# Residue replacements in a nanobody designed against a Gfo/Idh/MocA family protein

The target is a Gfo/Idh/MocA family protein from the Terrabacteria group.

Target sequence: MKYALIGCGRIAVNHIKAVVENNIDMVAACDIKLEKIDQLVEKTKYNKDFKKYSDYKKMIDENLDLDFVSIATESGIHAEIALYCIENGINVIIEKPMAMSMEDANKIINLSKEKM

Starting nanobody, numbered sequentially along the chain: QVQLVESGGGLVQAGDSLRLSCAASGRTSSIIIVGWFRQAPGKERERVASIRLSDGKTDYADSVKGRFTISRDNAKRTLYLQMNTLKPEDTAVYYCAARSRDADKYWGQGTQVTVSS

The two are predicted to dock like this:
């Protein structure tokens, strides 16, 4: 299962916790400010390799095998990012990051396993 | 509803070329991305190459860039992988894969490629 994170600010910590807890392979992360990706890694102690991007379209175009993307950006750009993911057959987590619990992450993982 | 059948695998020597084919049948109208994956013994399945059908954008694993070329023939509903300058580390079962608009994934049965030194 291949996952990417778009938006690496404060709220992204909960997304990384869910990724680690469920043994999800995070292959890429994106933030318009690349230093936020590094800060997230330091804060969460994430220890697996992944690609860093500042452009979400480039991230998706270079990782066409992505299964899921979570969107932890601020503002109304969520809809634009979500549409691009959906157009590429990528499942999107577009609920509020704090409402995206471990239970919700497990539901998405289980649905993906059933489709496989 | 989508069937994928690979062919063209075999035993070759290092430096040789091979061309894999993948024939698609069934309800293919919802397919948006097609690609090739491979799995060597004791390793996880890895992406080799993908192509997005809407605009032809391609994506390659770093290990195969410059040596492998993905292409398609829409009229024949066939996906190809041209593999040049083969190395022993390219030895694997190669799988054709397709992704639908609804995020469904379809896999072929696989074709063995063995590259001897």

Every statement about binding, like every structure, derives from prediction rather than measurement.

## 1. R52I

Should R52I be made, recognition of the target is predicted to deteriorate sharply. In the starting design, which remains the parent sequence, binder R52 in CDR2 forms a salt bridge with target D61 and a hydrogen bond with target N88. Isoleucine can form neither, which probably explains why the mutant has no reliably modelled binding mode.

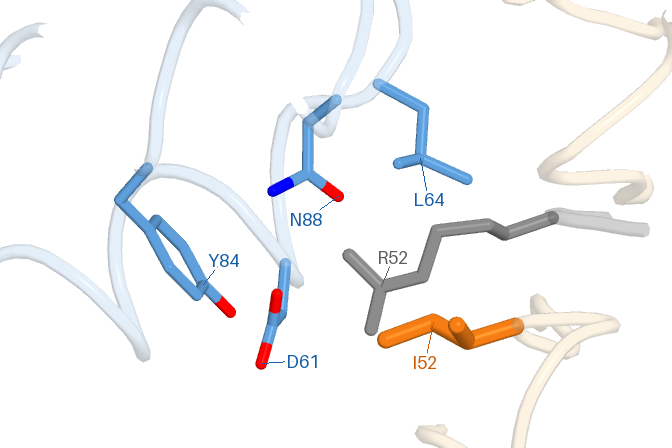
R52I, with the old side chain in gray, the new one in orange, and target D61, L64, Y84 and N88 in blue. Here and below, any dashes link polar atoms that lie close in one sampled model; some don't hold up in repeat predictions, and the text doesn't count them.

## 2. S50D, R101K, D104I

The predicted affinity of the S50D/R101K/D104I mutant, set against the parent sequence, comes out about even. In CDR2, D50 only grazes target L64, against which serine packed. In CDR3, K101 stays peripheral and I104 makes no stable contact. Binder R99 gains a hydrogen bond to the target G89 backbone, perhaps offsetting lost packing on target L64 and D65. The replacements are not retained.

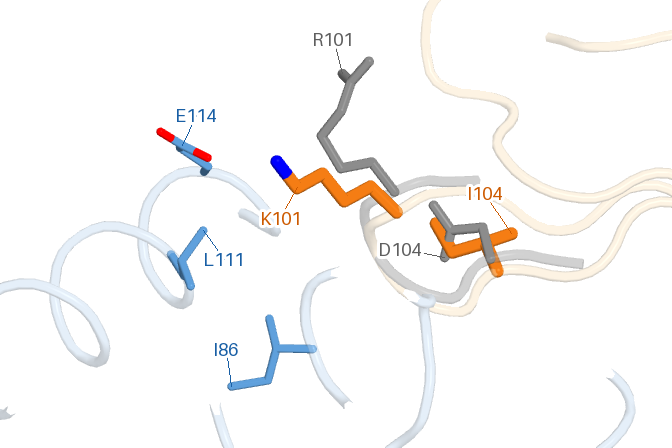
R101K and D104I, with target I86, L111 and E114.

## 3. I51P

If I51P is introduced, the predicted result is severely impaired binding. Binder I51 in CDR2 only brushes target L64, so lost contact hardly explains the absence of a dependable complex. Proline may instead distort the backbone next to binder R52.

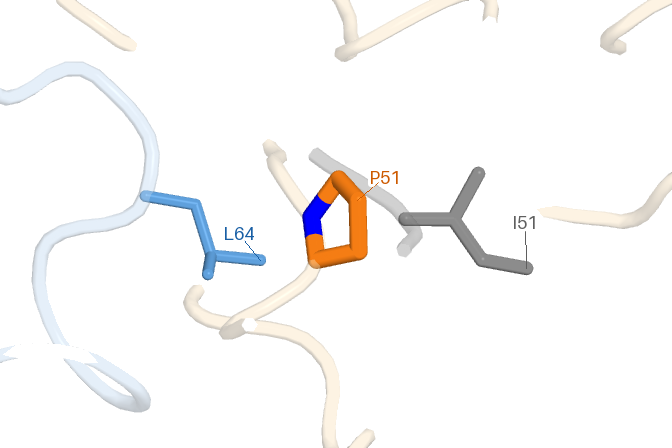
I51P superposed on the parent complex, with target L64.

## 4. R99Y, S100N, D104S

Carrying R99Y, S100N and D104S in CDR3, the binder is predicted to interact far more weakly than the parent sequence does. Binder R99 hydrogen-bonds to the backbone of target L64, D65 and L66, whereas S100 and D104 make little or no contact. The mutant cannot be placed with confidence, possibly because tyrosine cannot reproduce those bonds, although no replacement is isolated.

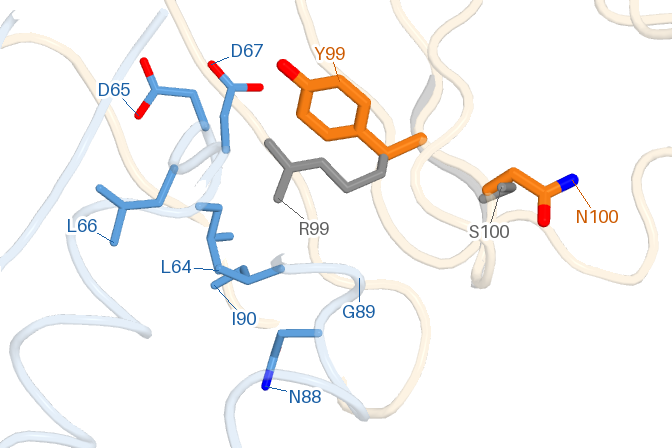
R99Y and S100N superposed on the parent complex, with target L64, D65, L66 and G89.

## 5. I51L

I51L versus the parent sequence is roughly equivalent in predicted binding, and is not retained here. The marginal contact of this CDR2 position with target L64 disappears at no evident cost. Tolerance of leucine but not proline suggests a mainly structural role.

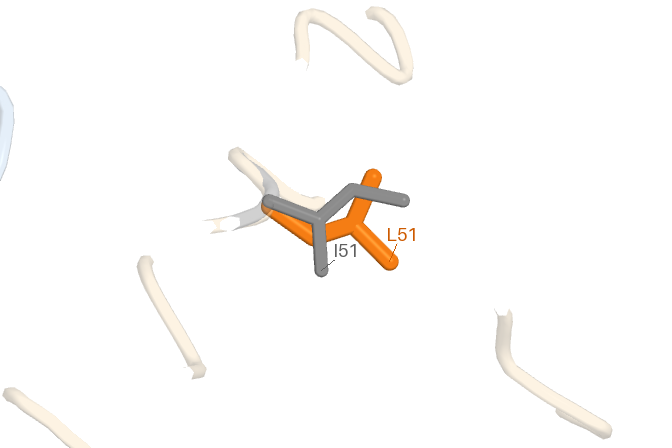
I51L, with no target residue near enough to be drawn.

## 6. S50D, I51L, D59G

Should S50D, I51L and D59G be made in CDR2, recognition is expected to improve. Binder D50 keeps the packing on target L64, and L51 has no stable contact. G59 gives up the aspartate's contacts with target E62 and L64, and framework F37 loses its packing on target D65.

The contacts alone do not explain the gain. Removing a carboxylate beside target E62 may relieve repulsion, but D59G is not tested alone. This mutant becomes the parent sequence.

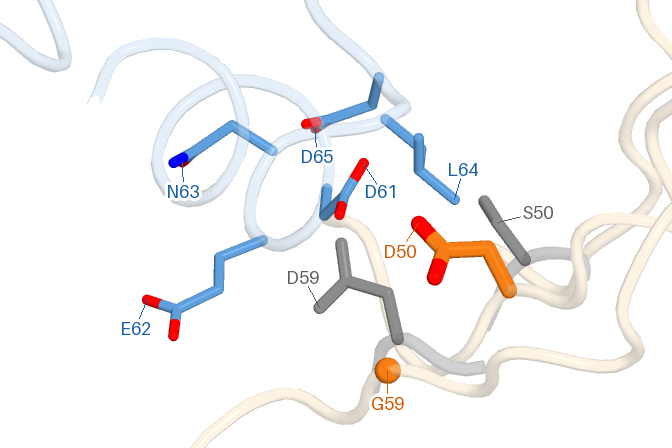
D59G and S50D, with target D61, E62, N63, L64 and D65.

## 7. R52K, R99I, D102S

The computed affinity of the R52K/R99I/D102S mutant falls far behind that of the parent sequence, with no reliable complex. Isoleucine cannot supply the side-chain hydrogen bonds that binder R99 now makes to the backbone of target L64, L66, N88 and G89. Lysine at 52 keeps the charge but may not span target D61 and N88. Either could be responsible, while binder D102 only skims target K115.

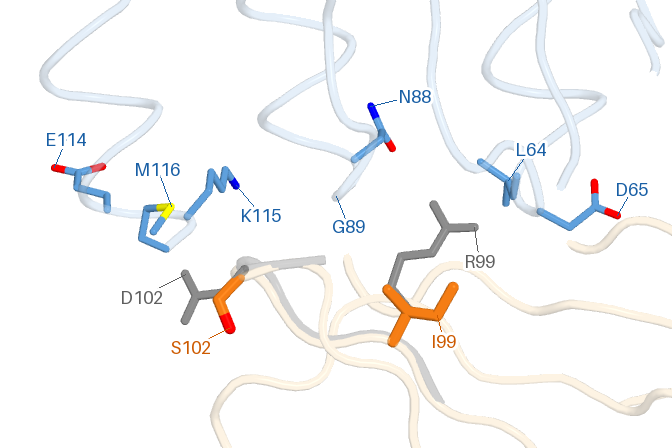
R99I and D102S superposed on the parent complex, with target L64, N88, G89 and K115.

## 8. R52H, S100A, D102L

If R52H, S100A and D102L are introduced, the computed verdict is major impairment, and the binder's placement becomes uncertain. Histidine is shorter than arginine and mostly neutral, making it a poor partner for target D61. Binder S100 and D102 have only glancing contacts, so position 52 is the likeliest, though unproven, cause.

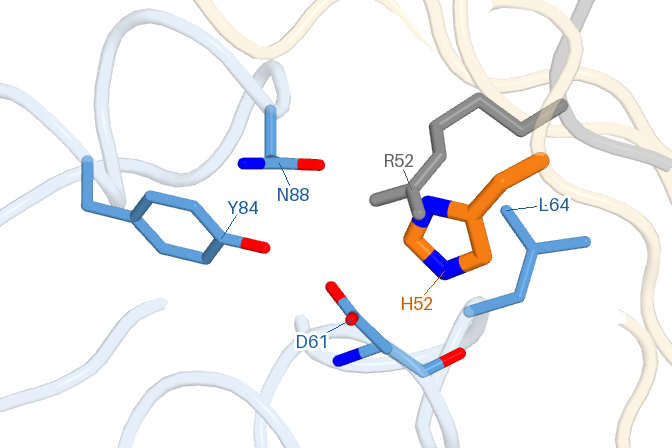
R52H, with target D61, L64, Y84 and N88.

## 9. R99K

Carrying R99K, the binder forms a modelled interaction stronger than that of the parent sequence. This CDR3 lysine keeps the hydrogen bonds to the backbone of target L64, N88 and G89, but not L66. New packing appears between binder I33 and target N88, binder F37 and target D65, and binder A103 and target G89. The compact ammonium group suits backbone carbonyls and may let neighbouring residues settle closer. R99K joins the parent sequence.

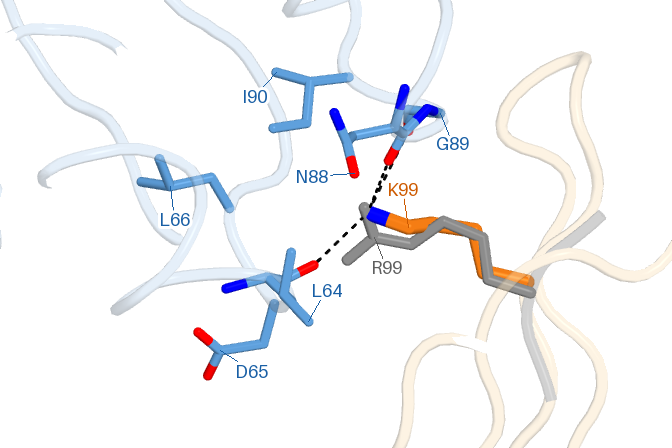
R99K, with target L64, D65, L66, N88, G89 and I90.

## 10. I32R, R52K, R101V

I32R/R52K/R101V versus the parent sequence is predicted to be much weaker, with no well-defined binding mode. Binder I32 in CDR1 rests on target N88, to which binder R52 hydrogen-bonds, so replacing both may disrupt one shared patch. Binder R101 only brushes target I86 and G89. The individual effects cannot be separated.

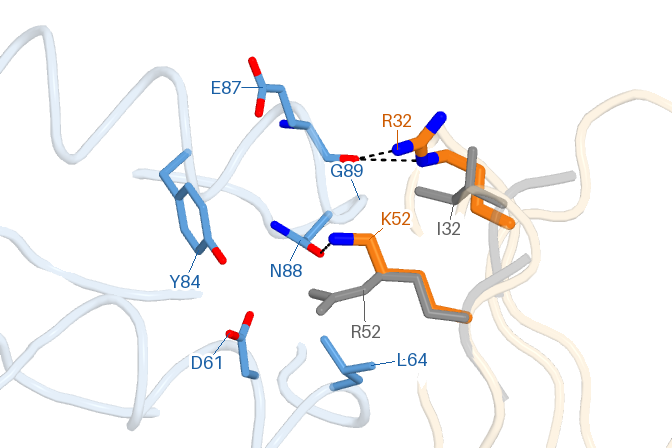
R52K and I32R, with target D61, Y84, E87 and N88.

## 11. K57Y, R101K, D104I

Should K57Y, R101K and D104I be made, recognition is predicted to improve. Binder Y57 in CDR2 lies against target D61 as lysine did, K101 still grazes target I86 and G89, and I104 has no stable contact. These unchanged contacts leave the gain unexplained. Tyrosine may offer a broader packing surface, and the other two replacements occur without net benefit in mutant 2, but K57Y is not isolated. All three enter the parent sequence.

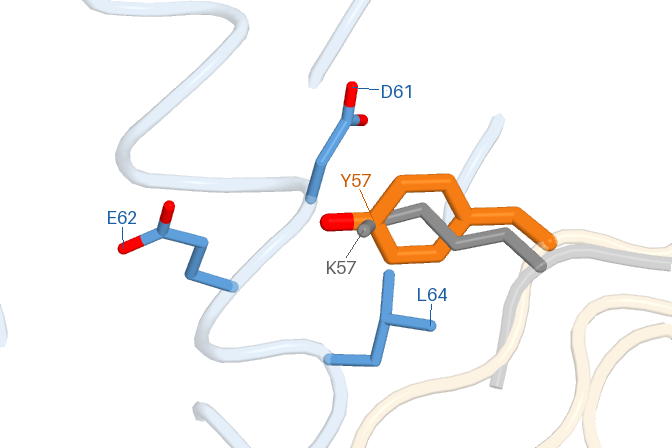
K57Y, with target D61, E62 and L64.

## 12. I33M, R52D, A103S

The predicted affinity of the I33M/R52D/A103S mutant comes out far behind that of the parent sequence, and no trustworthy complex emerges. Aspartate at 52 would turn the salt bridge with target D61 into a repulsion. The packing of binder I33 (CDR1) on target L64 and of binder A103 (CDR3) on target G89 may also suffer.

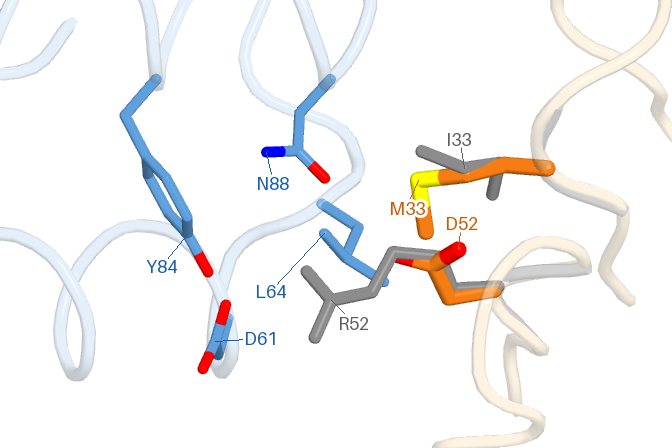
I33M and R52D superposed on the parent complex, with target D61, L64, Y84 and N88.

## 13. I32S, I33V, Y57D

If I32S, I33V and Y57D are introduced, binding is expected to be greatly impaired. The original residues pack against target N88, L64 and D61, respectively, whereas the mutant has no dependable placement. Smaller CDR1 side chains plausibly bury less surface, and aspartate at 57 may repel target D61.

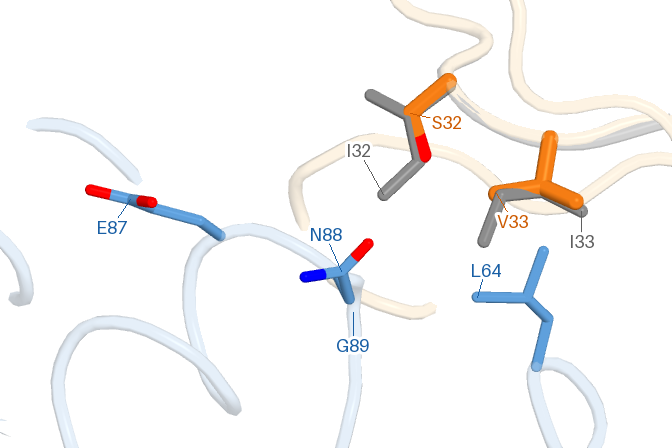
I33V and I32S superposed on the parent complex, with target L64, E87, N88 and G89.

## 14. I32L, K99E, D102W

Carrying I32L, K99E and D102W, the binder has a far weaker predicted interaction than the parent sequence, and its orientation is unresolved. Glutamate cannot donate the hydrogen bonds that binder K99 makes to the target backbone, a plausible cause. Altered packing on target N88 and a bulky tryptophan near target K115 may contribute.

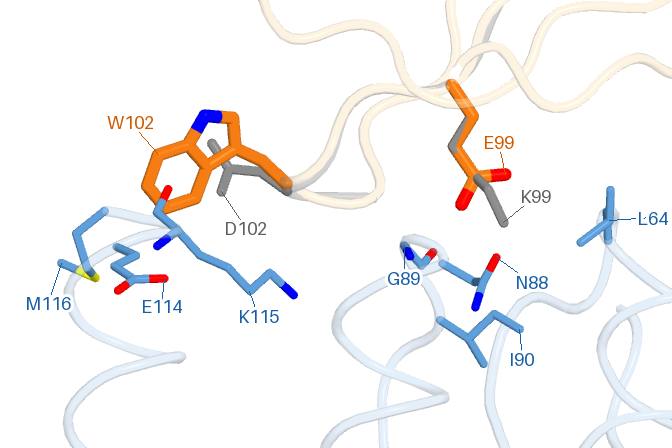
D102W and K99E superposed on the parent complex, with target L64, N88, G89 and K115.

## 15. D50E, Y57K, K101R

D50E/Y57K/K101R versus the parent sequence is computed to be much weaker. Binder E50 still packs on target L64 and now reaches target D65, gaining a backbone hydrogen bond but bringing two negative charges together. K57 and R101 keep their predecessors' contacts, and framework R47 gains a hydrogen bond to the target E62 backbone. Repulsion may outweigh the new bonds, although reversing two replacements from mutant 11 could also matter.

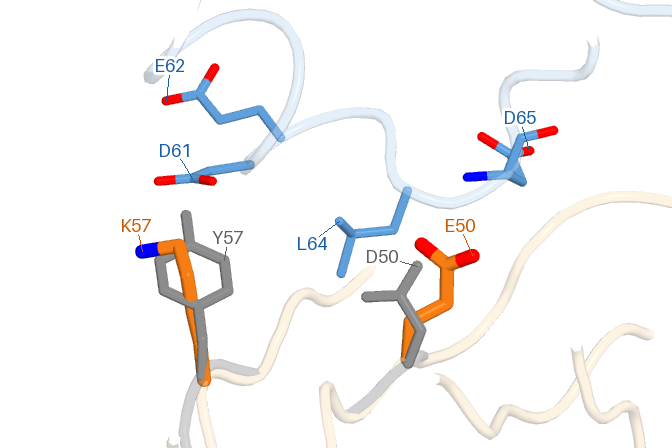
D50E and Y57K, with target D61, E62, L64 and D65.

## 16. Y57N, K99L, D102S

Should Y57N, K99L and D102S be made, predicted recognition deteriorates steeply, leaving no reliable complex. The leucine side chain cannot hydrogen-bond to the backbone of target L64, N88 and G89 as binder K99 does, and asparagine offers target D61 less surface than tyrosine. Both seem likelier causes than the peripheral D102S.

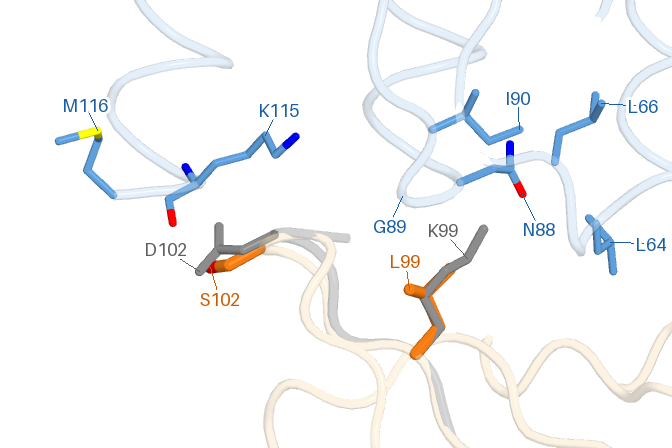
K99L and D102S superposed on the parent complex, with target L64, N88, G89 and K115.

## 17. I32M

The modelled affinity of the I32M mutant, set against the parent sequence, comes out behind. This CDR1 side chain shifts from target N88 to E87. Binder A103 loses its packing on target G89, although binder K99 gains a hydrogen bond to the target L66 backbone. Branched isoleucine probably fits here better than the longer, flexible methionine.

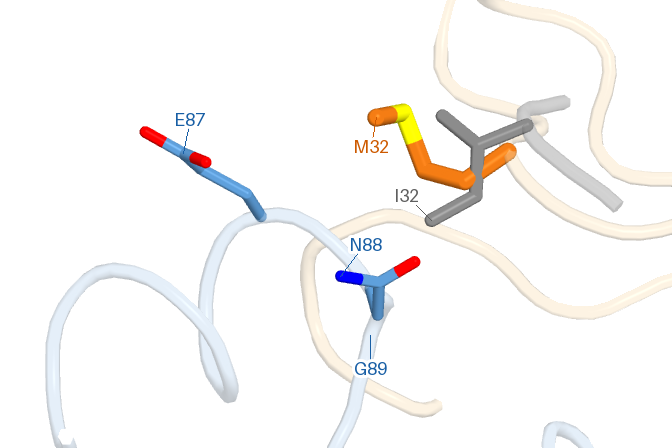
I32M, with target E87, N88 and G89.

## Final design and target preferences

Mutant 11 is the best design overall. It carries S50D, I51L, K57Y, D59G, R99K, R101K and D104I, has a confidently modelled interface, and is predicted to bind far better than the starting nanobody.

Final sequence: QVQLVESGGGLVQAGDSLRLSCAASGRTSSIIIVGWFRQAPGKERERVADLRLSDGYTGYADSVKGRFTISRDNAKRTLYLQMNTLKPEDTAVYYCAAKSKDAIKYWGQGTQVTVSS

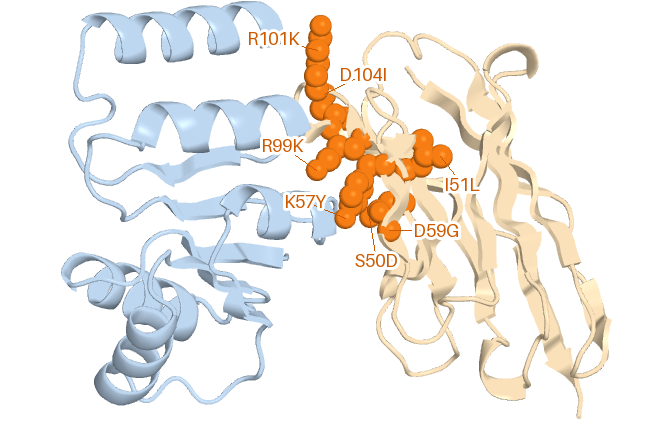
The final complex, with the target in pale blue, the binder in pale orange, and side chains that differ from the start as orange spheres.

The predictions favor two cationic anchors on the binder: arginine at 52, linking target D61 and N88, and a hydrogen-bond donor at 99, preferably lysine, facing the backbone of target L64, N88 and G89. Binder K105 adds a salt bridge to target D67, and binder F37 and R47 pack on target D65, though these three are never varied.

Around the anchors, the preferred binder has I32 on target N88, I33 and the short D50 on target L64, Y57 on target D61, a small A103 on target G89, and glycine at 59. Except for I32, these preferences rest on combined replacements.

The predictions disfavor replacing R52, proline at 51 and methionine at 32. On the evidence of combined replacements, they also disfavor neutral or acidic residues at 99, smaller side chains at 32 and 33, and carboxylates that reach toward target D61 or D65.